The target was YloU, an alkaline shock family protein from Williamsia muralis.

Target sequence: MQGNQRSSASGGLGVEARRVADAVCEIDGVAGLYGGVFGEIATYLPGTRINGVALSDARGEVHIVATAGSDLLAVGARARDIAESITGKPVSVTIDDITTRDAAVAHRNELT

The starting design was a 78-residue minibinder: MKKLIIKLFKNGDIIFEYYGITLKIRVEPISPNTGLVEVKLNGSIFRIRAEKIGDKIKYTLLSEKEVKDHDEVEVKIL

Predicted starting complex, target first:
Amino acid sequence: MQGNQRSSASGGLGVEARRVADAVCEIDGVAGLYGGVFGEIATYLPGTRINGVALSDARGEVHIVATAGSDLLAVGARARDIAESITGKPVSVTIDDITTRDAAVAHRNELT
Amino acid sequence: MKKLIIKLFKNGDIIFEYYGITLKIRVEPISPNTGLVEVKLNGSIFRIRAEKIGDKIKYTLLSEKEVKDHDEVEVKIL
């Protein structure tokens, strides 16, 4: 997934992916990031991984778990806008699951 | 104009697509053969009943008119 973009100048796709993940998880209505059934949706870094964010030179993908009762398109639009602001490239957002408030707290705690 | 696309899969998956945003929902049963999905999307509330008939899922859109005047809505069964 990591491309050959301006890694020497920009600090790399990994730094952007972590910033995107952190910012998206702060959005009201986002319970966490979705890494896929097998953890296949991720940005891989030496010794770690960032679930739910996949960035290339040209585009980004963000996958989230949303809180039940939220206005889901509004939540998705905010996640897209924030991710595009951070990365400077087009980002698509997928809401892969919807969860209750108690499970939302657990998801956020695991992210940190 | 922006178009909301609702895809209803016979395996029970539901996908909403809107301007670069995709929402994936699985129908949860309220009885052995029936599930109900209620989602709030862009200020509108969509209710969908899913009924298991043999190996397939039958969907009924239980529209309620609390929809703001918005973009086109297109529903597909796949």

All structures and outcomes here were computed, so the verdicts describe predicted interface quality and rest on no experiment.

The binder's third strand ran alongside a target strand, with Gly20, Thr22 and Lys24 making backbone hydrogen bonds to target Val93 and Ile95. Binder Ile21, Leu23 and Leu41 lay against the target helix spanning Leu72 to Arg80, as did Tyr18 and Tyr19. The end of the binder's fourth strand and the following loop met target Asp71 and Leu72. Each trial made one substitution in the baseline, the best binder up to that point.

## Trial 1: Lys24

Serine in place of Lys24 had a negative predicted effect. The lysine had rested against target Thr94 and formed a salt bridge with Asp96. Serine is short and uncharged, which may explain why the variant could not be placed reliably on the target.

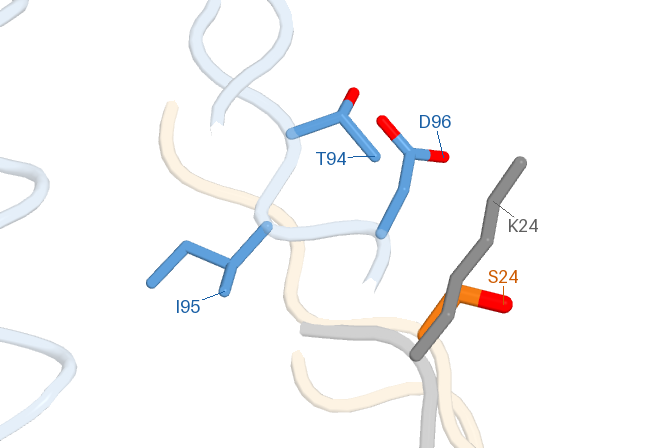
Serine (orange) in place of Lys24 (gray), with target Thr94, Ile95 and Asp96 (blue). Each close-up shows one of several predicted models, with close polar atoms joined by dashes; the text counts only contacts that most of the models share.

## Trial 2: Leu23

With isoleucine in place of Leu23, the predicted effect was strongly positive. Leucine had touched target Leu72, Ile95 and Ile98; isoleucine kept the first two and exchanged Ile98 for Leu73. Binder Val39 also gained contact with target Leu72. Branching at the beta carbon suits strands and may have improved the fit against this hydrophobic patch. The variant became the baseline.

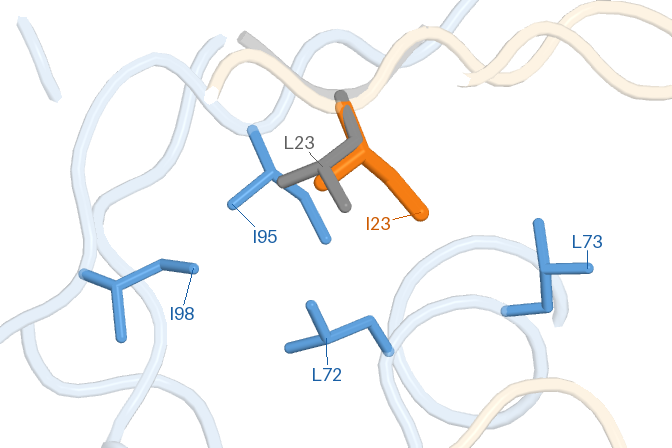
Isoleucine in place of Leu23, with target Leu72, Leu73, Ile95 and Ile98.

## Trial 3: Lys40

Tyrosine in place of Lys40 was predicted to have a negative effect. Both residues lay against target Asp71 and made a backbone hydrogen bond with Leu72, but binder Val39 lost its contact with that leucine. A flexible, positive side chain may suit the acidic Asp71 better than a ring.

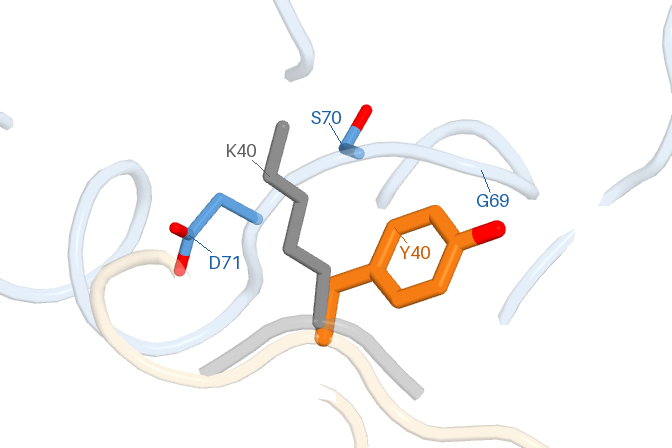
Tyrosine in place of Lys40, with target Gly69, Ser70 and Asp71.

## Trial 4: Ile21

For tyrosine in place of Ile21, the predicted effect was strongly negative. Isoleucine had nestled against Leu73, Gly76 and Ala77 on the target helix, whereas the variant gave no dependable complex. Glycine and alanine allow a close approach, probably leaving too little room for a ring.

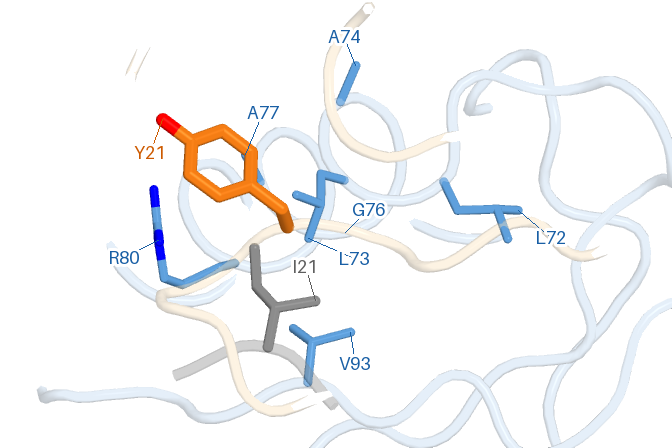
Tyrosine in place of Ile21, overlaid on the earlier pose, with target residues including Leu73, Gly76 and Ala77.

## Trial 5: Leu41

Valine in place of Leu41 produced a negative predicted effect. Both side chains touched target Leu73, so the contacts do not explain the decline. The shorter valine may have packed less fully.

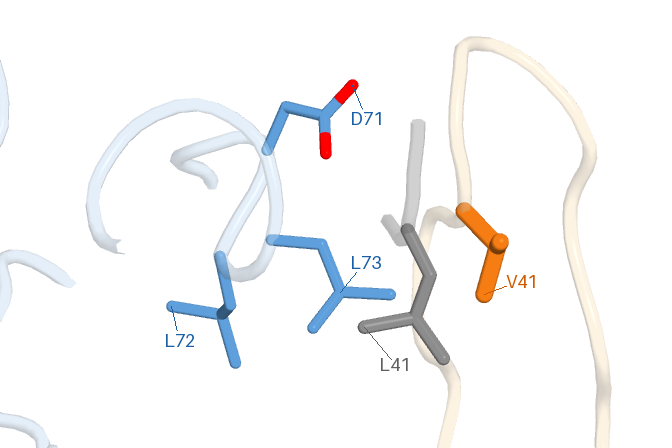
Valine in place of Leu41, with target Asp71, Leu72 and Leu73.

## Trial 6: Gly20

Putting tyrosine in place of Gly20 had a large negative predicted effect. This loop glycine had hydrogen-bonded to the backbone of target Val93, and the variant's position on the target was uncertain. The turn may need backbone angles that glycine adopts easily and tyrosine does not.

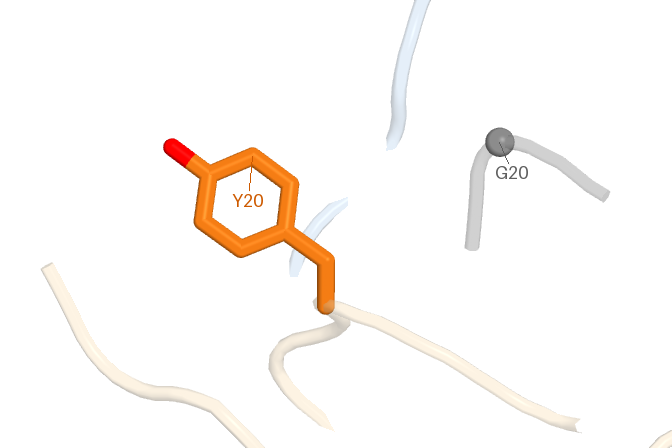
Tyrosine in place of Gly20, overlaid on the earlier pose, with no target residue close enough to draw.

## Trial 7: Lys24

The predicted effect of tyrosine in place of Lys24 was negative. Tyrosine kept the backbone hydrogen bond to target Ile95 and leaned on Asp96, but lost the salt bridge and the Thr94 contact. Bulk apparently could not replace the charge.

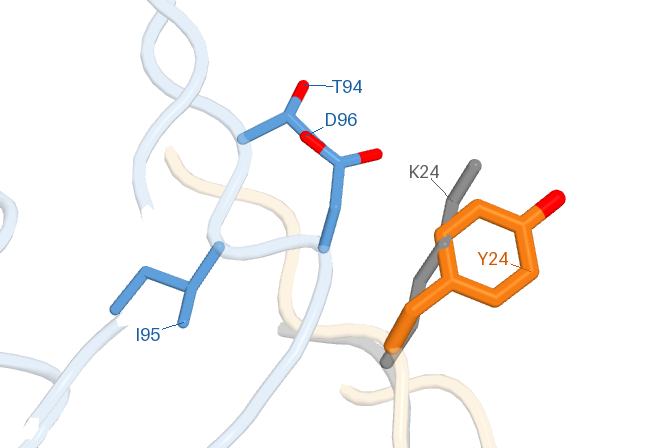
Tyrosine in place of Lys24, with target Thr94, Ile95 and Asp96.

## Trial 8: His70

Valine in place of the binder's His70 had a positive predicted effect. Neither residue made lasting contact with the target from this loop. A salt bridge appeared between binder Arg26 and target Asp97, but the effect was presumably indirect and its cause unclear. Val70 joined Ile23 in the baseline.

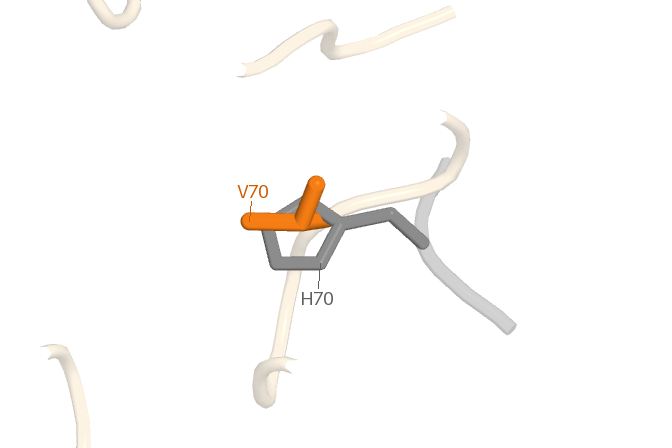
Valine in place of binder His70, with no target residue close enough to draw.

## Trial 9: Ile21

With lysine in place of Ile21, the predicted effect was sharply negative. Isoleucine had covered target Gly76 and Ala77, and no convincing arrangement emerged with lysine. Burying a charge against that nonpolar surface was probably costly.

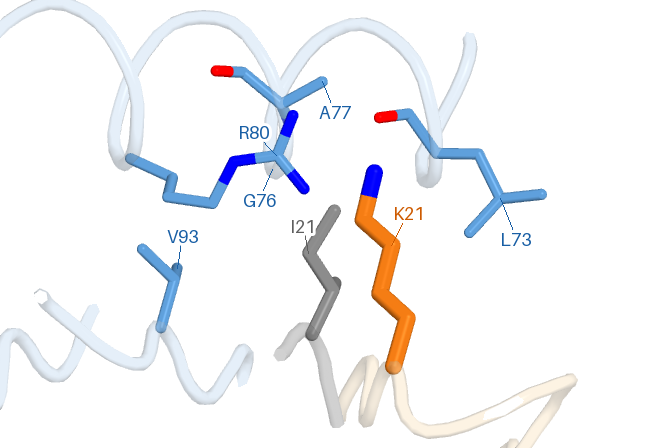
Lysine in place of Ile21, overlaid on the earlier pose, with target residues including Gly76, Ala77 and Arg80.

## Trial 10: Val39

Isoleucine in place of Val39 was predicted to be neutral and was not kept. Both touched target Leu72, suggesting room for an extra carbon but no need for it. The bridge from binder Arg26 to target Asp97 disappeared without evident cost.

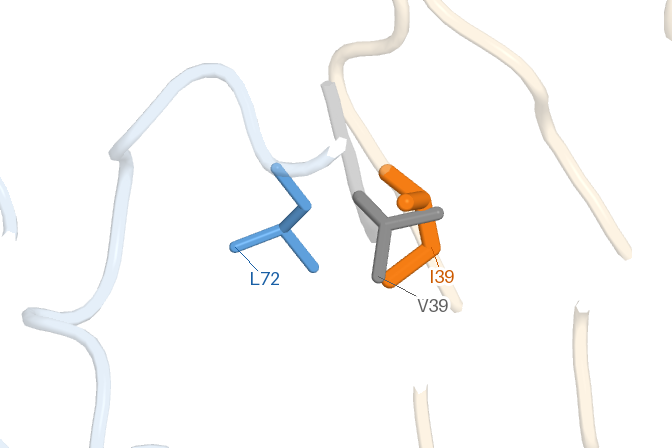
Isoleucine in place of Val39, with target Leu72.

## Trial 11: Ile21

Proline in place of Ile21 brought a strongly negative predicted effect. Where isoleucine had fitted against target Gly76 and Ala77, proline yielded no trustworthy placement. Lacking an amide hydrogen and constraining the backbone, it likely distorted the pairing strand.

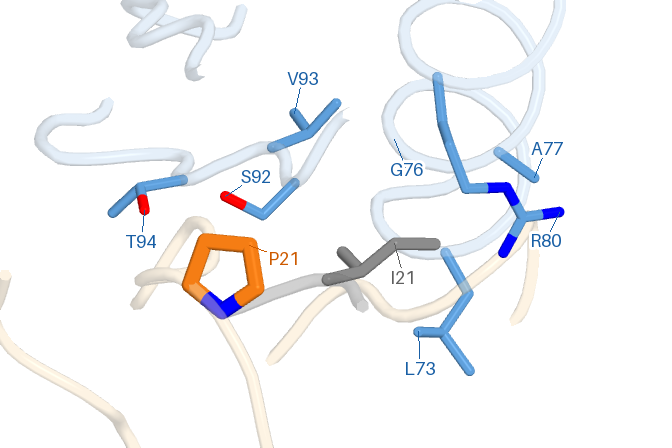
Proline in place of Ile21, overlaid on the earlier pose, with target residues including Gly76, Ala77 and Val93.

## Trial 12: Gly43

Histidine in place of Gly43 left the prediction essentially unchanged, and glycine stayed. Both residues hydrogen-bonded to target Asp71 through their backbone, which probably explains why the added side chain mattered little.

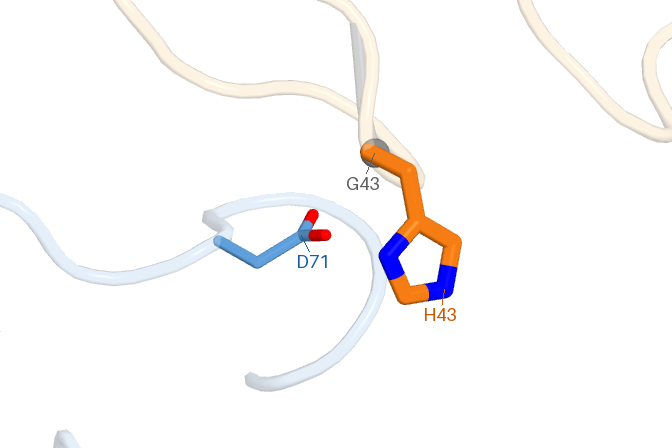
Histidine in place of Gly43, with target Asp71.

## Trial 13: Thr22

For valine in place of Thr22, the predicted effect was neutral. The similarly shaped valine preserved the backbone bonds to target Val93 and Ile95 and the contact with Thr94, so the hydroxyl seemed dispensable. Binder Arg26 lost its salt bridge, and the baseline stood.

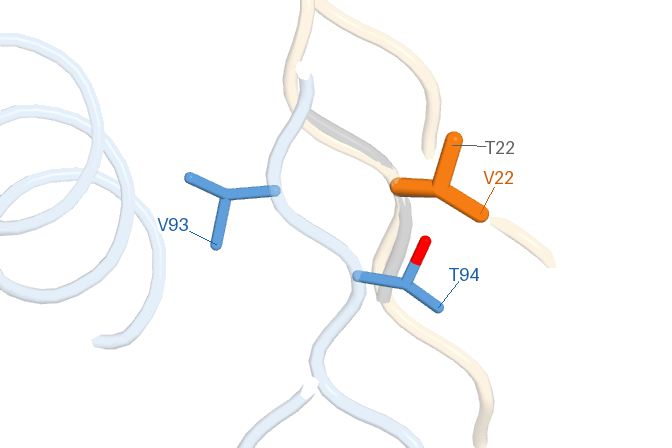
Valine in place of Thr22, with target Val93 and Thr94.

## Trial 14: Glu28

Glutamine in place of Glu28 made no appreciable predicted difference and was not adopted. This loop position had no steady target partner with either residue. The salt bridge from binder Arg26 again dropped out.

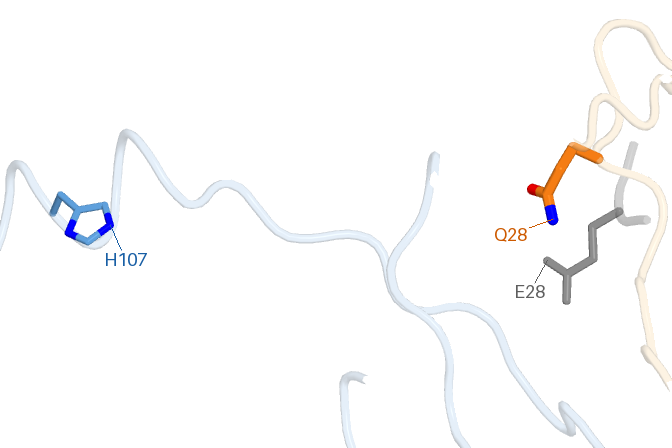
Glutamine in place of Glu28, with target His107.

## Trial 15: Lys24

The predicted effect of glutamate in place of Lys24 was strongly negative. Lysine had touched target Thr94, bonded to the Ile95 backbone and paired with Asp96; the variant had no reliable binding geometry. Repulsion from Asp96 would explain a larger penalty than either uncharged replacement incurred.

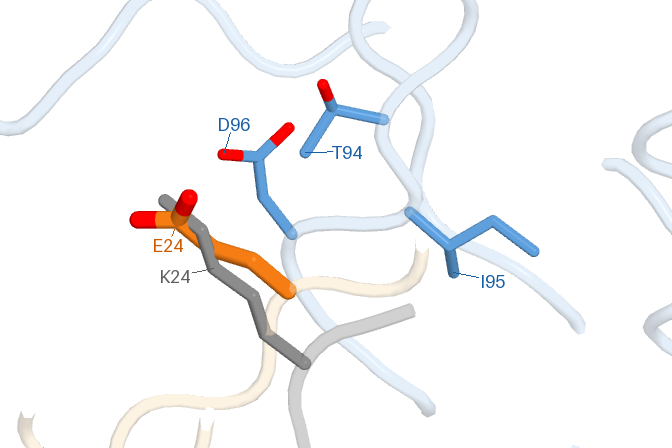
Glutamate in place of Lys24, with target Thr94, Ile95 and Asp96.

## Trial 16: Glu38

Asparagine in place of Glu38 had a neutral predicted effect, leaving the baseline as it was. Although on the binder's fourth strand, neither residue consistently engaged the target.

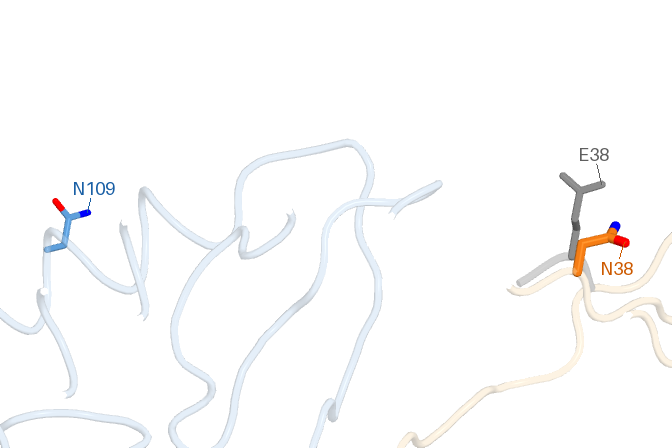
Asparagine in place of Glu38, with target Asn109.

## Trial 17: Ile25

With tyrosine in place of Ile25, the prediction held level. Both lay against target Ile98, so this end of the strand appeared to have space for a ring. Binder Arg26 lost its salt bridge, and isoleucine was retained.

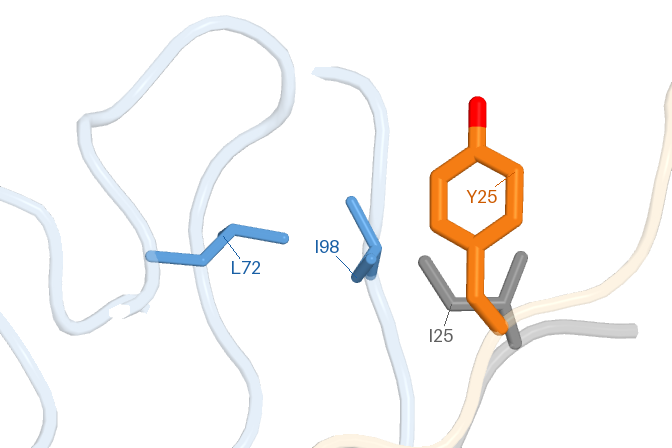
Tyrosine in place of Ile25, with target Leu72 and Ile98.

## Trial 18: Lys40

Arginine in place of Lys40 was neutral in predicted effect and was not carried forward. It preserved the contact with target Asp71 and the backbone bond to Leu72, though binder Arg26 lost its bridge. Set beside tyrosine, this suggested a preference for a flexible, positive side chain.

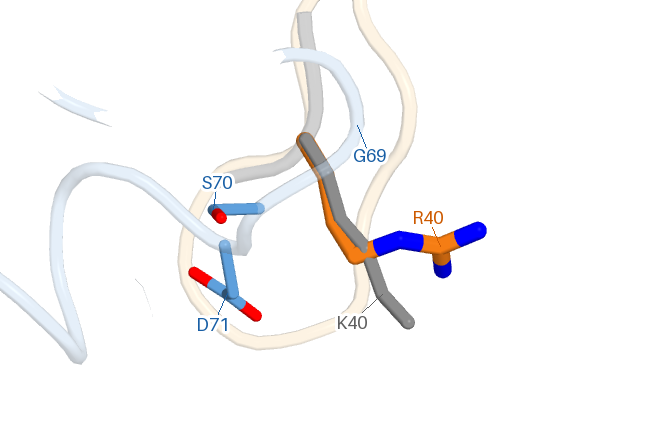
Arginine in place of Lys40, with target Gly69, Ser70 and Asp71.

## Trial 19: Pro29

Lysine in place of Pro29 gave a positive predicted effect. Proline had made no persistent target contact, while lysine formed a salt bridge with target Asp97 as binder Arg26 gave up its own. This loop may offer a better approach to the aspartate, though removing proline could also have helped. Lys29 entered the baseline.

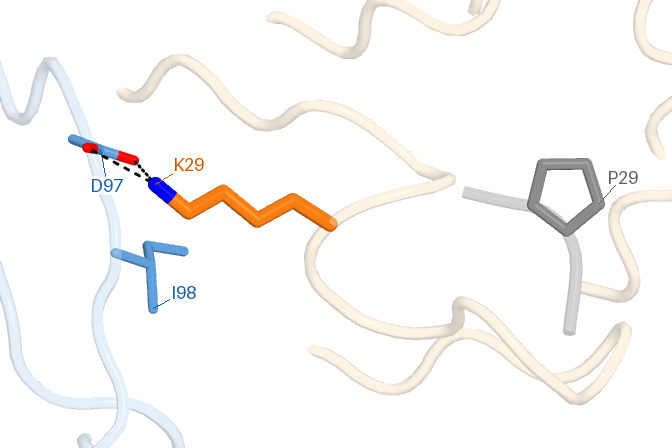
Lysine in place of Pro29, with the old binder overlaid on the new pose beside target Asp97 and Ile98.

## The resulting design

The best design overall: MKKLIIKLFKNGDIIFEYYGITIKIRVEKISPNTGLVEVKLNGSIFRIRAEKIGDKIKYTLLSEKEVKDVDEVEVKIL

It carried isoleucine in place of Leu23, lysine in place of Pro29 and valine in place of His70. It ranked far above the start, and its interface was predicted with confidence.

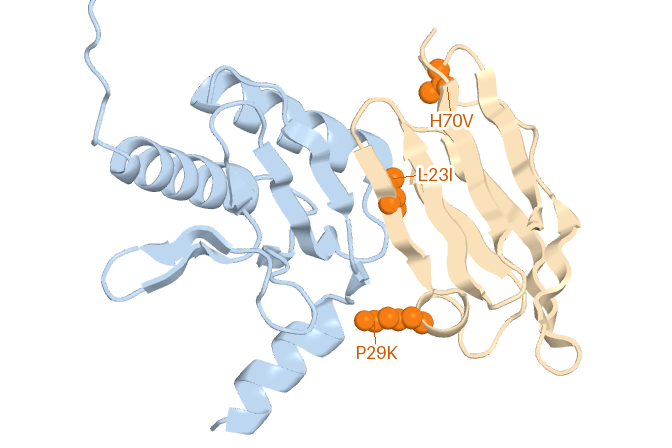
The final complex, with the target pale blue, the binder pale orange and the substituted side chains as orange spheres.

## What the target wants

The predictions favored a binder strand paired with target Val93 and Ile95, with aliphatic side chains against the neighboring helix. On the binder, that meant isoleucine at 21, isoleucine over leucine at 23, and leucine over valine at 41. They also favored positive charges facing the target's aspartates: binder Lys24 at Asp96, Lys29 at Asp97, and lysine or arginine at 40 beside Asp71. Binder Val70 helped without steady target contact, while Tyr18, Tyr19 and Asn42 touched the target but were never varied.

Binder positions 22, 25, 28, 38, 39 and 43 each tolerated the one alternative tried. The predictions argued most strongly against tyrosine in place of Gly20, against tyrosine, lysine or proline in place of Ile21, and against a negative charge at binder position 24.